# Designing an antibody Fv against a Hyphomicrobium DUF3572 protein

The target is a DUF3572 domain-containing protein from an unclassified Hyphomicrobium.

Target sequence: MQSDRAESIGVSALLFLAGETDRLVRFLTLTGLGPAELRAESRSPRILAAVLEHLLQDESLLLVFCASDSVPPEDIAPARRLLAEIAGEIDDPEFSA

Starting Fv, numbered sequentially along each chain: VH: QVQLVQSGAEVKKPGESVKVSCKASGYRFTNYAIHWVRQAPGQGLEWMGWISPLDGDTQYNEKFKGRVTITADKSTSTAYMELSSLRSEDTAVYYCARLRYRRAYWGQGTTVTVSS VL: DIQMTQSPSSLSASVGDRVTITCKASQNIYKWLAWYQQKPGKAPKLLISSASRLQSGVPSRFSGSGSGTDFTLTISSLQPEDFATYFCQQYVSDPLTFGQGTKVEIK

Structure prediction before any mutation:
Amino acid sequence: MQSDRAESIGVSALLFLAGETDRLVRFLTLTGLGPAELRAESRSPRILAAVLEHLLQDESLLLVFCASDSVPPEDIAPARRLLAEIAGEIDDPEFSA
Amino acid sequence: QVQLVQSGAEVKKPGESVKVSCKASGYRFTNYAIHWVRQAPGQGLEWMGWISPLDGDTQYNEKFKGRVTITADKSTSTAYMELSSLRSEDTAVYYCARLRYRRAYWGQGTTVTVSS
Amino acid sequence: DIQMTQSPSSLSASVGDRVTITCKASQNIYKWLAWYQQKPGKAPKLLISSASRLQSGVPSRFSGSGSGTDFTLTISSLQPEDFATYFCQQYVSDPLTFGQGTKVEIK
Repeated sequence: MQSDRAESIGVSALLFLAGETDRLVRFLTLTGLGPAELRAESRSPRILAAVLEHLLQDESLLLVFCASDSVPPEDIAPARRLLAEIAGEIDDPEFSA
Repeated sequence: QVQLVQSGAEVKKPGESVKVSCKASGYRFTNYAIHWVRQAPGQGLEWMGWISPLDGDTQYNEKFKGRVTITADKSTSTAYMELSSLRSEDTAVYYCARLRYRRAYWGQGTTVTVSS
Repeated sequence: DIQMTQSPSSLSASVGDRVTITCKASQNIYKWLAWYQQKPGKAPKLLISSASRLQSGVPSRFSGSGSGTDFTLTISSLQPEDFATYFCQQYVSDPLTFGQGTKVEIK
């Protein structure tokens, strides 16, 4: 998978969550991210990977996203993995915190 | 460990500019925004703005009327805040911070004194 | 801009007292409120995020509550090391704004 496609999937997923307040609030609550942090860092591979991980943990939401944005469900895990790699997951002690 | 280390104290005259540095270590610099916050003597905290080091995107507090410029250098993991047209009321301690609300990290502060 | 108003601006209390500080936002900030402790000459220290989420390493005598516009910080049994200035801060929208602070002094 190319990085441009992984980024595109991540951005689409973030916009999908932001399109409904309940979805966005649940994402922020479960990840511990604040709205200001999300706004300041919304384009970072770290944030985009977190969005895709959130979807991977909720199959029904994942399938709604994939249908609405015409993304194959099998592309989500590879996109998350590539975004986490670009963000230097192994070199960032704060990545999961 | 995450550290933000700021440049040393500055003494300036009205009308001059000051540029404070904030060197980050212990984490991936481009993954997190850097905020600038100041505190005048005996006063509360005032947010000045943030930068995303990934793409250089910024947001500023309008109170500074375009006098503040925040930049970042990815190659040195260093953020900068420049305040121009200094006034005596700009005398304050200036902090850089990584304001992640699971864990917040603050620089040690840089005292800027503006006096004639 | 969202204004954050703390009360009281200062208080004196004895070791062992229960201390309550309030913070009011000028508009709904849901639960996105942080509490900081600041000692003289030091940077602020984050105590609580999301109105009630205690930060790692912060003593359990600190607690926060509230949502919407009305928030409280409680110190259940004041200790000598707790005299400091406390700030609330909203993080729902730019500009990020802080309360004016509450100075807690020991009698």

All structures and outcomes here are computed predictions, and none has been confirmed by experiment.

## Round 1

Q: The starting Fv is the first template, or best design so far. In CDR-L3, VL Asp94 forms a salt bridge with target Arg39. What does the replacement D94L do?

A: It underperforms badly in silico. No reliable binding arrangement emerges, plausibly because leucine cannot complement the arginine's positive charge.

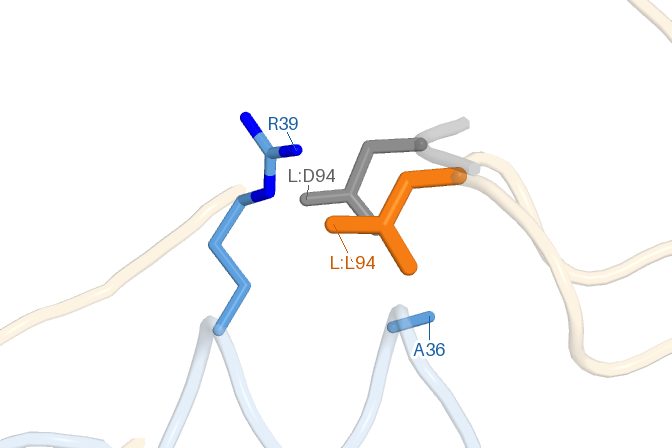
VL D94L is shown with the old side chain gray, the new one orange, and target Ala36 and Arg39 blue. In every panel, a dashed line is a polar contact in that particular model; the description keeps to bonds found in a majority of the models.

## Round 2

Q: VH Asn31 in CDR-H1 hydrogen-bonds with target Arg46, Ala87 and Asp92, while the backbone of VL Val92 in CDR-L3 bonds to target Arg39. How do VH N31S and VL V92A fare together?

A: The pair comes out far behind in the prediction. VL Ala92 keeps its backbone bond, but VH Ser31 only grazes the target. Serine's shorter reach may be responsible, though neither replacement is tested alone.

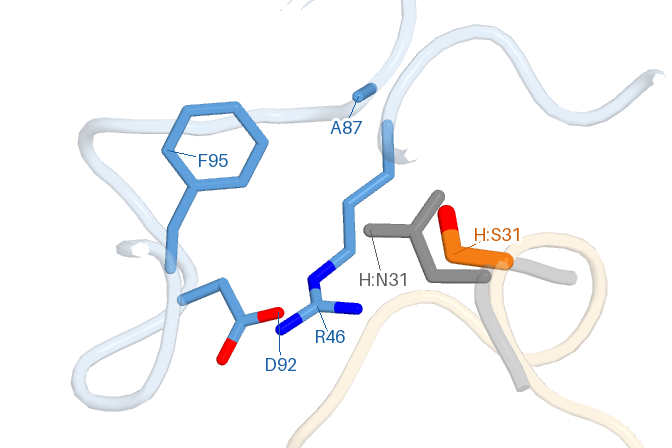
VH N31S is shown with target Arg46, Ala87 and Asp92.

## Round 3

Q: In CDR-L3, VL Tyr91 rests against target Gly34 and shares a backbone hydrogen bond with target Ala36. What if Y91W accompanies VL D94N, which neutralizes the partner of target Arg39?

A: A much weaker binder is expected. The Fv shifts, setting VL Trp91 against target Glu59 and Leu63 and leaving VL Asn94 with little contact. Added bulk, lost charge or both could be the cause.

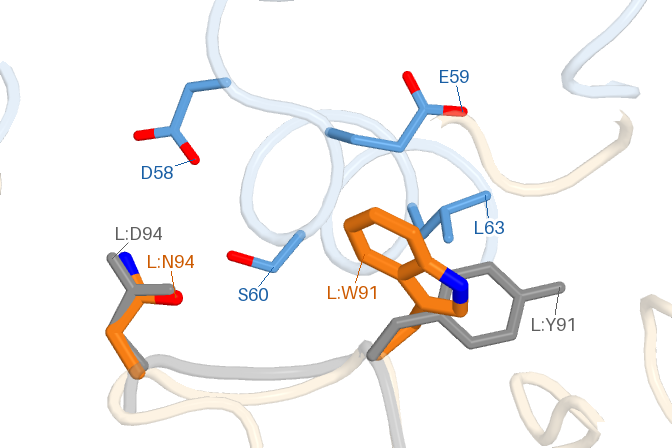
VL Y91W and D94N appear near target Asp58, Glu59, Ser60 and Leu63, with the old binder overlaid on the new pose.

## Round 4

Q: VH Arg28 in CDR-H1 only brushes target Ile86, Ala87, Gly88 and Asp91. What follows from R28T?

A: The variant falls far behind in the prediction. VH Thr28 retains just a faint touch on target Ala87. Such light contacts hardly explain the loss, though longer-range attraction to this acidic stretch may matter.

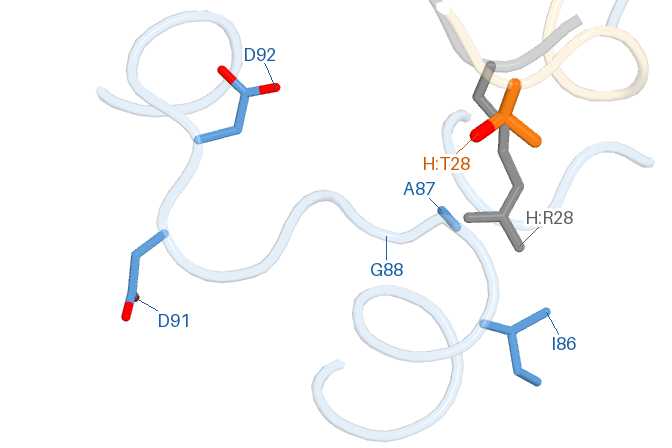
VH R28T is shown with target Ile86, Ala87, Gly88 and Asp91.

## Round 5

Q: VH R28Y puts a ring at that same lightly touching position, and VL Y91F removes the hydroxyl from the tyrosine beside target Gly34. What is the combined effect?

A: The design greatly underperforms in silico and cannot be placed reliably. Losing VH Arg28 may hurt again, but the two effects cannot be separated.

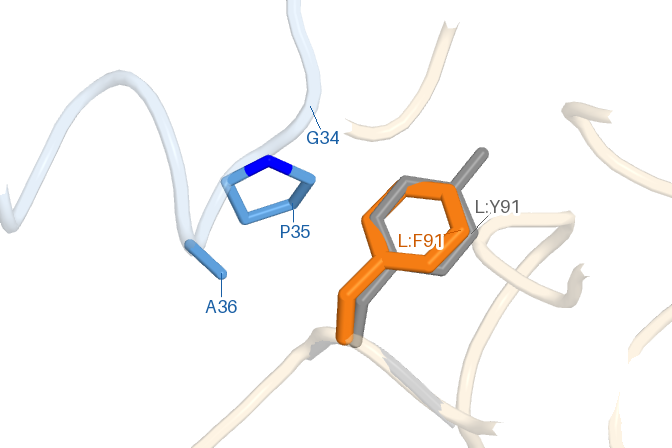
VL Y91F is overlaid on the earlier pose beside target Gly34, Pro35 and Ala36.

## Round 6

Q: VH Trp50 in CDR-H2 lies against target Ala40. How does W50L compare?

A: It is expected to be a weaker binder. Leucine scarcely reaches the alanine, and VL Tyr91 loses its backbone bond to target Ala36. CDR-H1 gains contacts, but these apparently cannot make up for the broad indole ring.

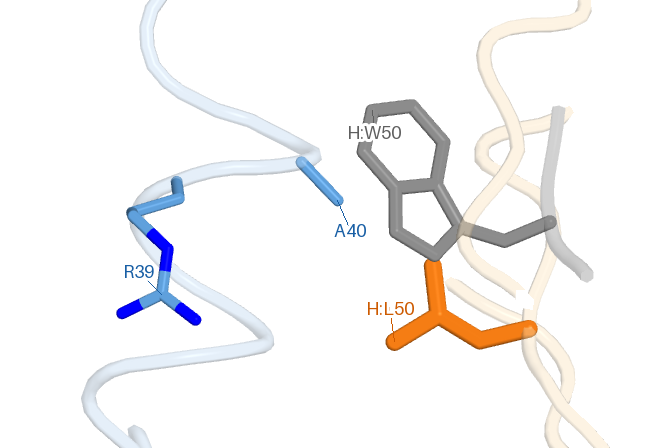
VH W50L is shown with target Arg39 and Ala40.

## Round 7

Q: VH Arg102 in CDR-H3 hydrogen-bonds to the target backbone at Thr31, Ser96 and Ala97. What happens with R102I?

A: The prediction puts it behind the template. Only glancing contacts remain, probably because isoleucine's side chain is shorter and cannot donate hydrogen bonds.

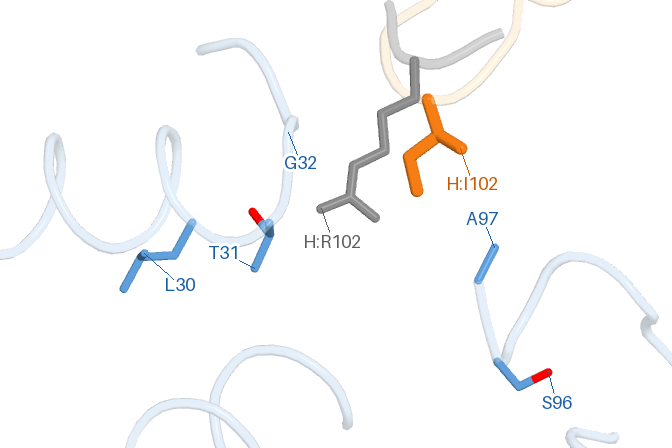
VH R102I is shown with target Thr31, Gly32, Ser96 and Ala97.

## Round 8

Q: VH Tyr32 in CDR-H1 leans on target Arg46 and hydrogen-bonds to target Asp92 and the Glu94 backbone. What does Y32K do?

A: Predicted binding is far weaker, with no dependable placement. Lysine removes the ring and would bring positive charge near target Arg46, either of which could unsettle the interface.

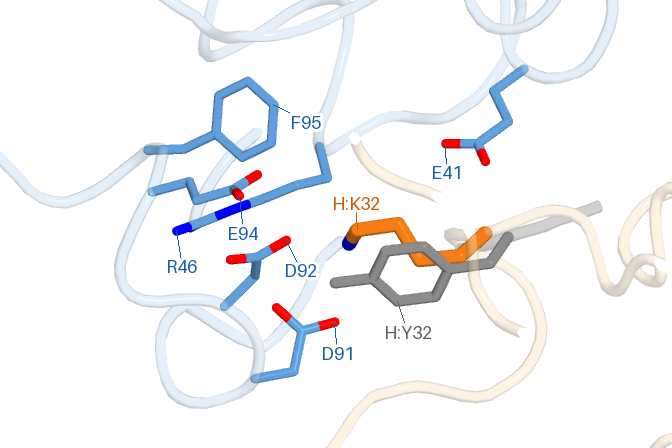
VH Y32K is shown with target Arg46, Asp92 and Glu94.

## Round 9

Q: VL Trp32 in CDR-L1 covers target Leu28 and Pro35. How does W32Y perform?

A: It underperforms in silico. Tyrosine meets target Gly34 and Pro35 but no longer covers Leu28, and VH Arg102 loses its bond to target Thr31. This nonpolar patch seems to prefer the larger ring.

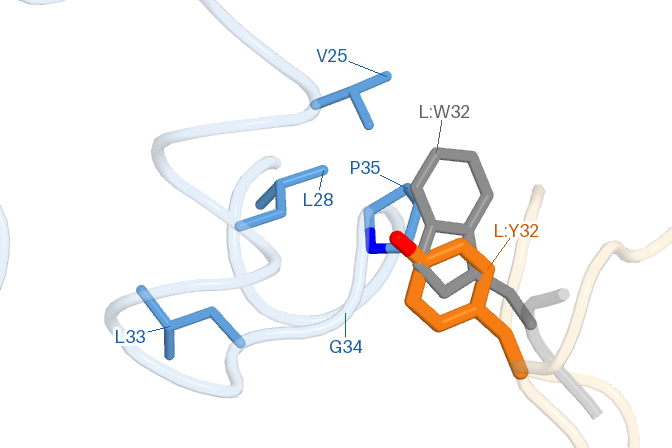
VL W32Y is shown with target Leu28, Gly34 and Pro35.

## Round 10

Q: VH Arg100 in CDR-H3 forms a salt bridge with target Glu37 and sits close to target Arg46. What is the effect of R100H?

A: It comes out ahead in the prediction and becomes the template. VH His100 hydrogen-bonds to both residues and stays against the glutamate. Being mostly neutral, histidine probably relieves repulsion from target Arg46 while preserving polar contact.

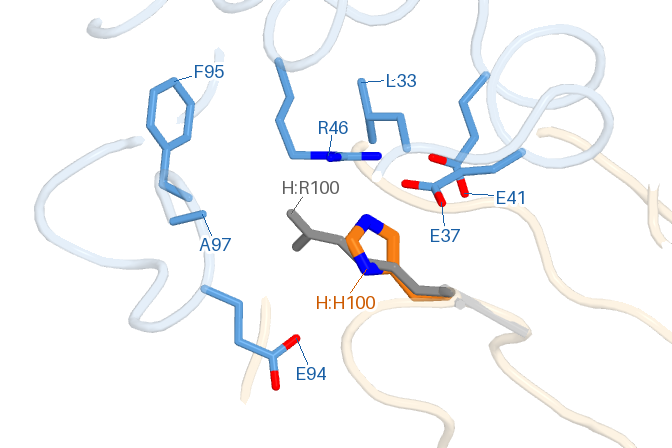
VH R100H is shown with target Glu37 and Arg46.

## Round 11

Q: VH Tyr101 in CDR-H3 skims target Glu37, and VL Tyr30 in CDR-L1 has no consistent target contact. What do VH Y101H and VL Y30N do together?

A: They outperform the template in silico, and both carry forward. VH His101 nestles against target Gly32, Leu33 and Glu37, hydrogen-bonding to that glutamate and the target's Thr31 backbone. VL Asn30 merely brushes target Val25. Elsewhere, VL Val92 gains a backbone bond to target Ala36, while VH Tyr32 loses its bond to target Asp92. The compact histidine's fit is a plausible explanation, but its contribution is not isolated.

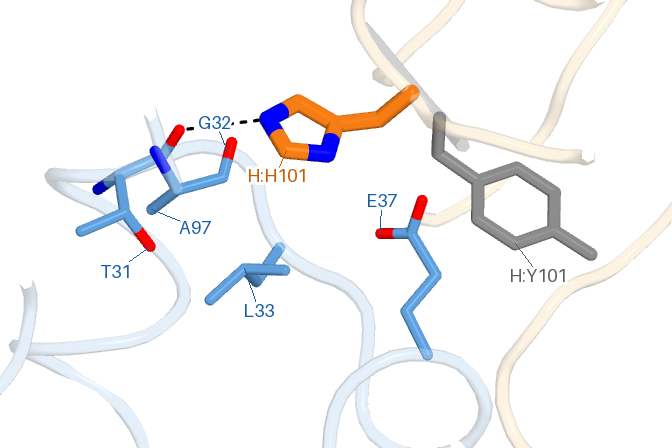
VH Y101H is shown with target Thr31, Gly32, Leu33 and Glu37.

## Round 12

Q: VH Arg98 in CDR-H3 forms a salt bridge with target Glu94, while VL Asp94 now only grazes target Ala36 and Arg39. How does VH R98K with VL D94Y fare?

A: This variant is expected to be a far weaker binder. VL Tyr94 gains contact with both target neighbors, but VH Lys98 loses the bridge and VH Asn31 lets go of target Arg46. Lysine may lack the necessary reach, although losing the VL negative charge could also matter.

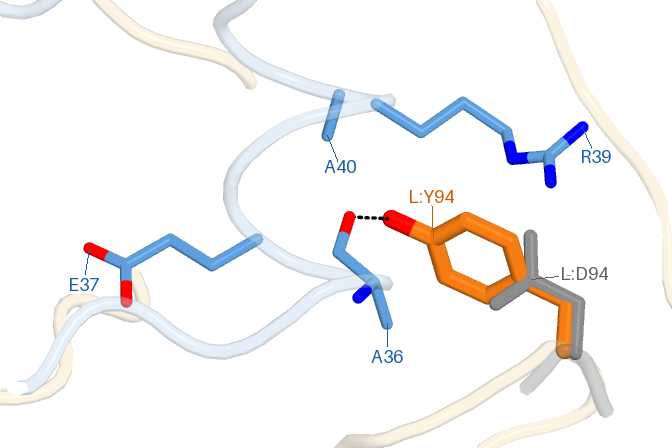
VL D94Y is shown with target Ala36 and Arg39.

## Round 13

Q: VH Ala33 in CDR-H1 sits against target Glu41 and offers it a backbone hydrogen bond. What comes of A33H?

A: In silico it underperforms by a wide margin, yielding no trustworthy complex. There is probably too little room for a ring where the glutamate approaches the backbone.

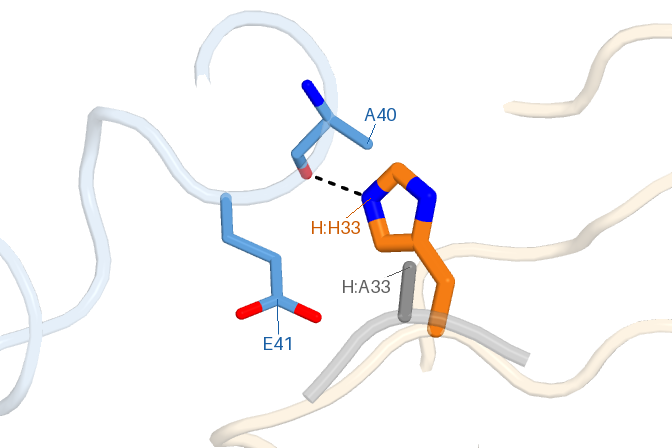
VH A33H is shown with target Ala40 and Glu41.

## Round 14

Q: VL Ser93 in CDR-L3 lightly touches target Ala36 and Arg39. What does S93E change?

A: The design moves ahead in the prediction and becomes the template. VL Glu93 touches the same residues just as lightly, so contacts do not explain the gain. Longer-range attraction to target Arg39 is one possibility.

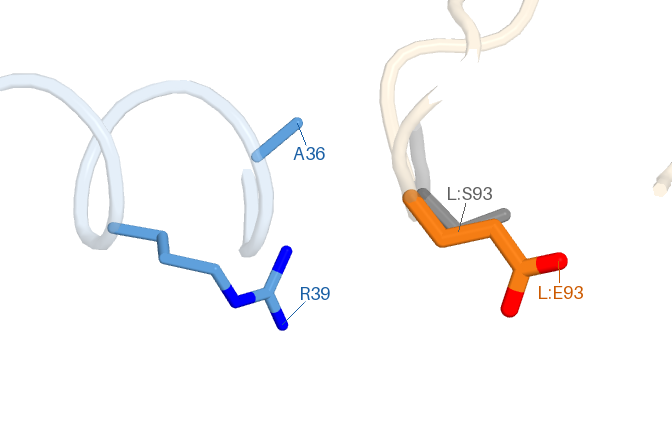
VL S93E is shown with target Ala36 and Arg39.

## Round 15

Q: VH Asp55 in CDR-H2 lies against target Arg43 in a salt bridge. How does D55Y compare?

A: It comes out behind in the prediction. Tyrosine keeps the contact without the charge pairing, and VH His101 loses its bond to target Thr31. VH Asp57 takes over the bridge, apparently without fully compensating.

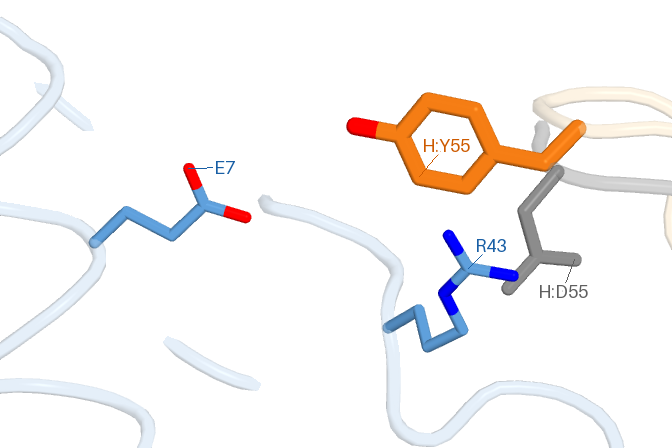
VH D55Y is shown with target Glu7 and Arg43.

## Round 16

Q: VL Gln55 in CDR-L2 makes no lasting contact with the target. What does Q55A do?

A: A weaker binder is expected. Alanine makes no steady contact either, so the effect is presumably indirect. CDR-H1 gains polar contacts, while VH His100 and Arg102 lose bonds to target Ala97 and Ser96, respectively.

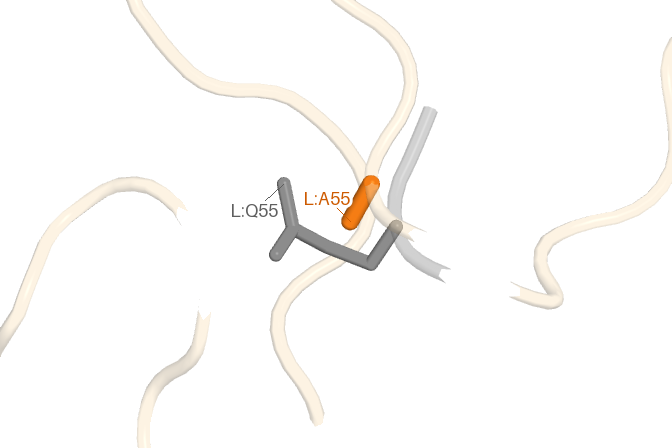
VL Q55A is shown with no target residue near enough to draw.

## The final design

The best design is the template from round 14, carrying VH R100H and Y101H with VL Y30N and S93E. It far outperforms the starting Fv in silico, and its interface is confidently predicted.

Final sequence: VH: QVQLVQSGAEVKKPGESVKVSCKASGYRFTNYAIHWVRQAPGQGLEWMGWISPLDGDTQYNEKFKGRVTITADKSTSTAYMELSSLRSEDTAVYYCARLHHRRAYWGQGTTVTVSS VL: DIQMTQSPSSLSASVGDRVTITCKASQNINKWLAWYQQKPGKAPKLLISSASRLQSGVPSRFSGSGSGTDFTLTISSLQPEDFATYFCQQYVEDPLTFGQGTKVEIK

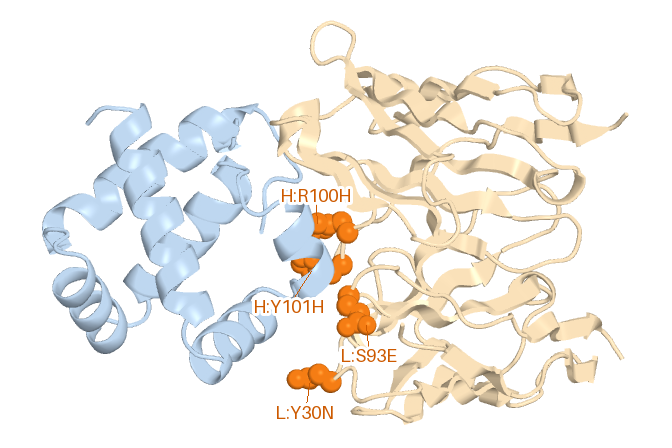
The final complex shows the target pale blue, the binder pale orange and the side chains that differ from the start as orange spheres.

## What this target wants

In CDR-H3, the predictions favor compact, polar histidines at VH 100 and 101 near target Glu37, although the latter is only tested alongside VL Y30N. Long hydrogen-bond donors appear to suit the flanking positions: VH Arg102 reaches target Thr31 and Ser96, while VH Arg98 and Arg103 pair with target Glu94.

Around this center, they favor large aromatics at VH Tyr32, VH Trp50 and VL Trp32, a small residue at VH 33, and retaining VH Arg28, VH Asn31 and VL Tyr91. Acidic side chains are preferred at VH 55, facing target Arg43, and at VL 93 and 94, near target Arg39.

The predictions argue against positive charge beside target Arg46, crowding target Glu41, shrinking the contacting tryptophans or removing those acids. They also caution against assuming that a residue with little direct contact is free to change.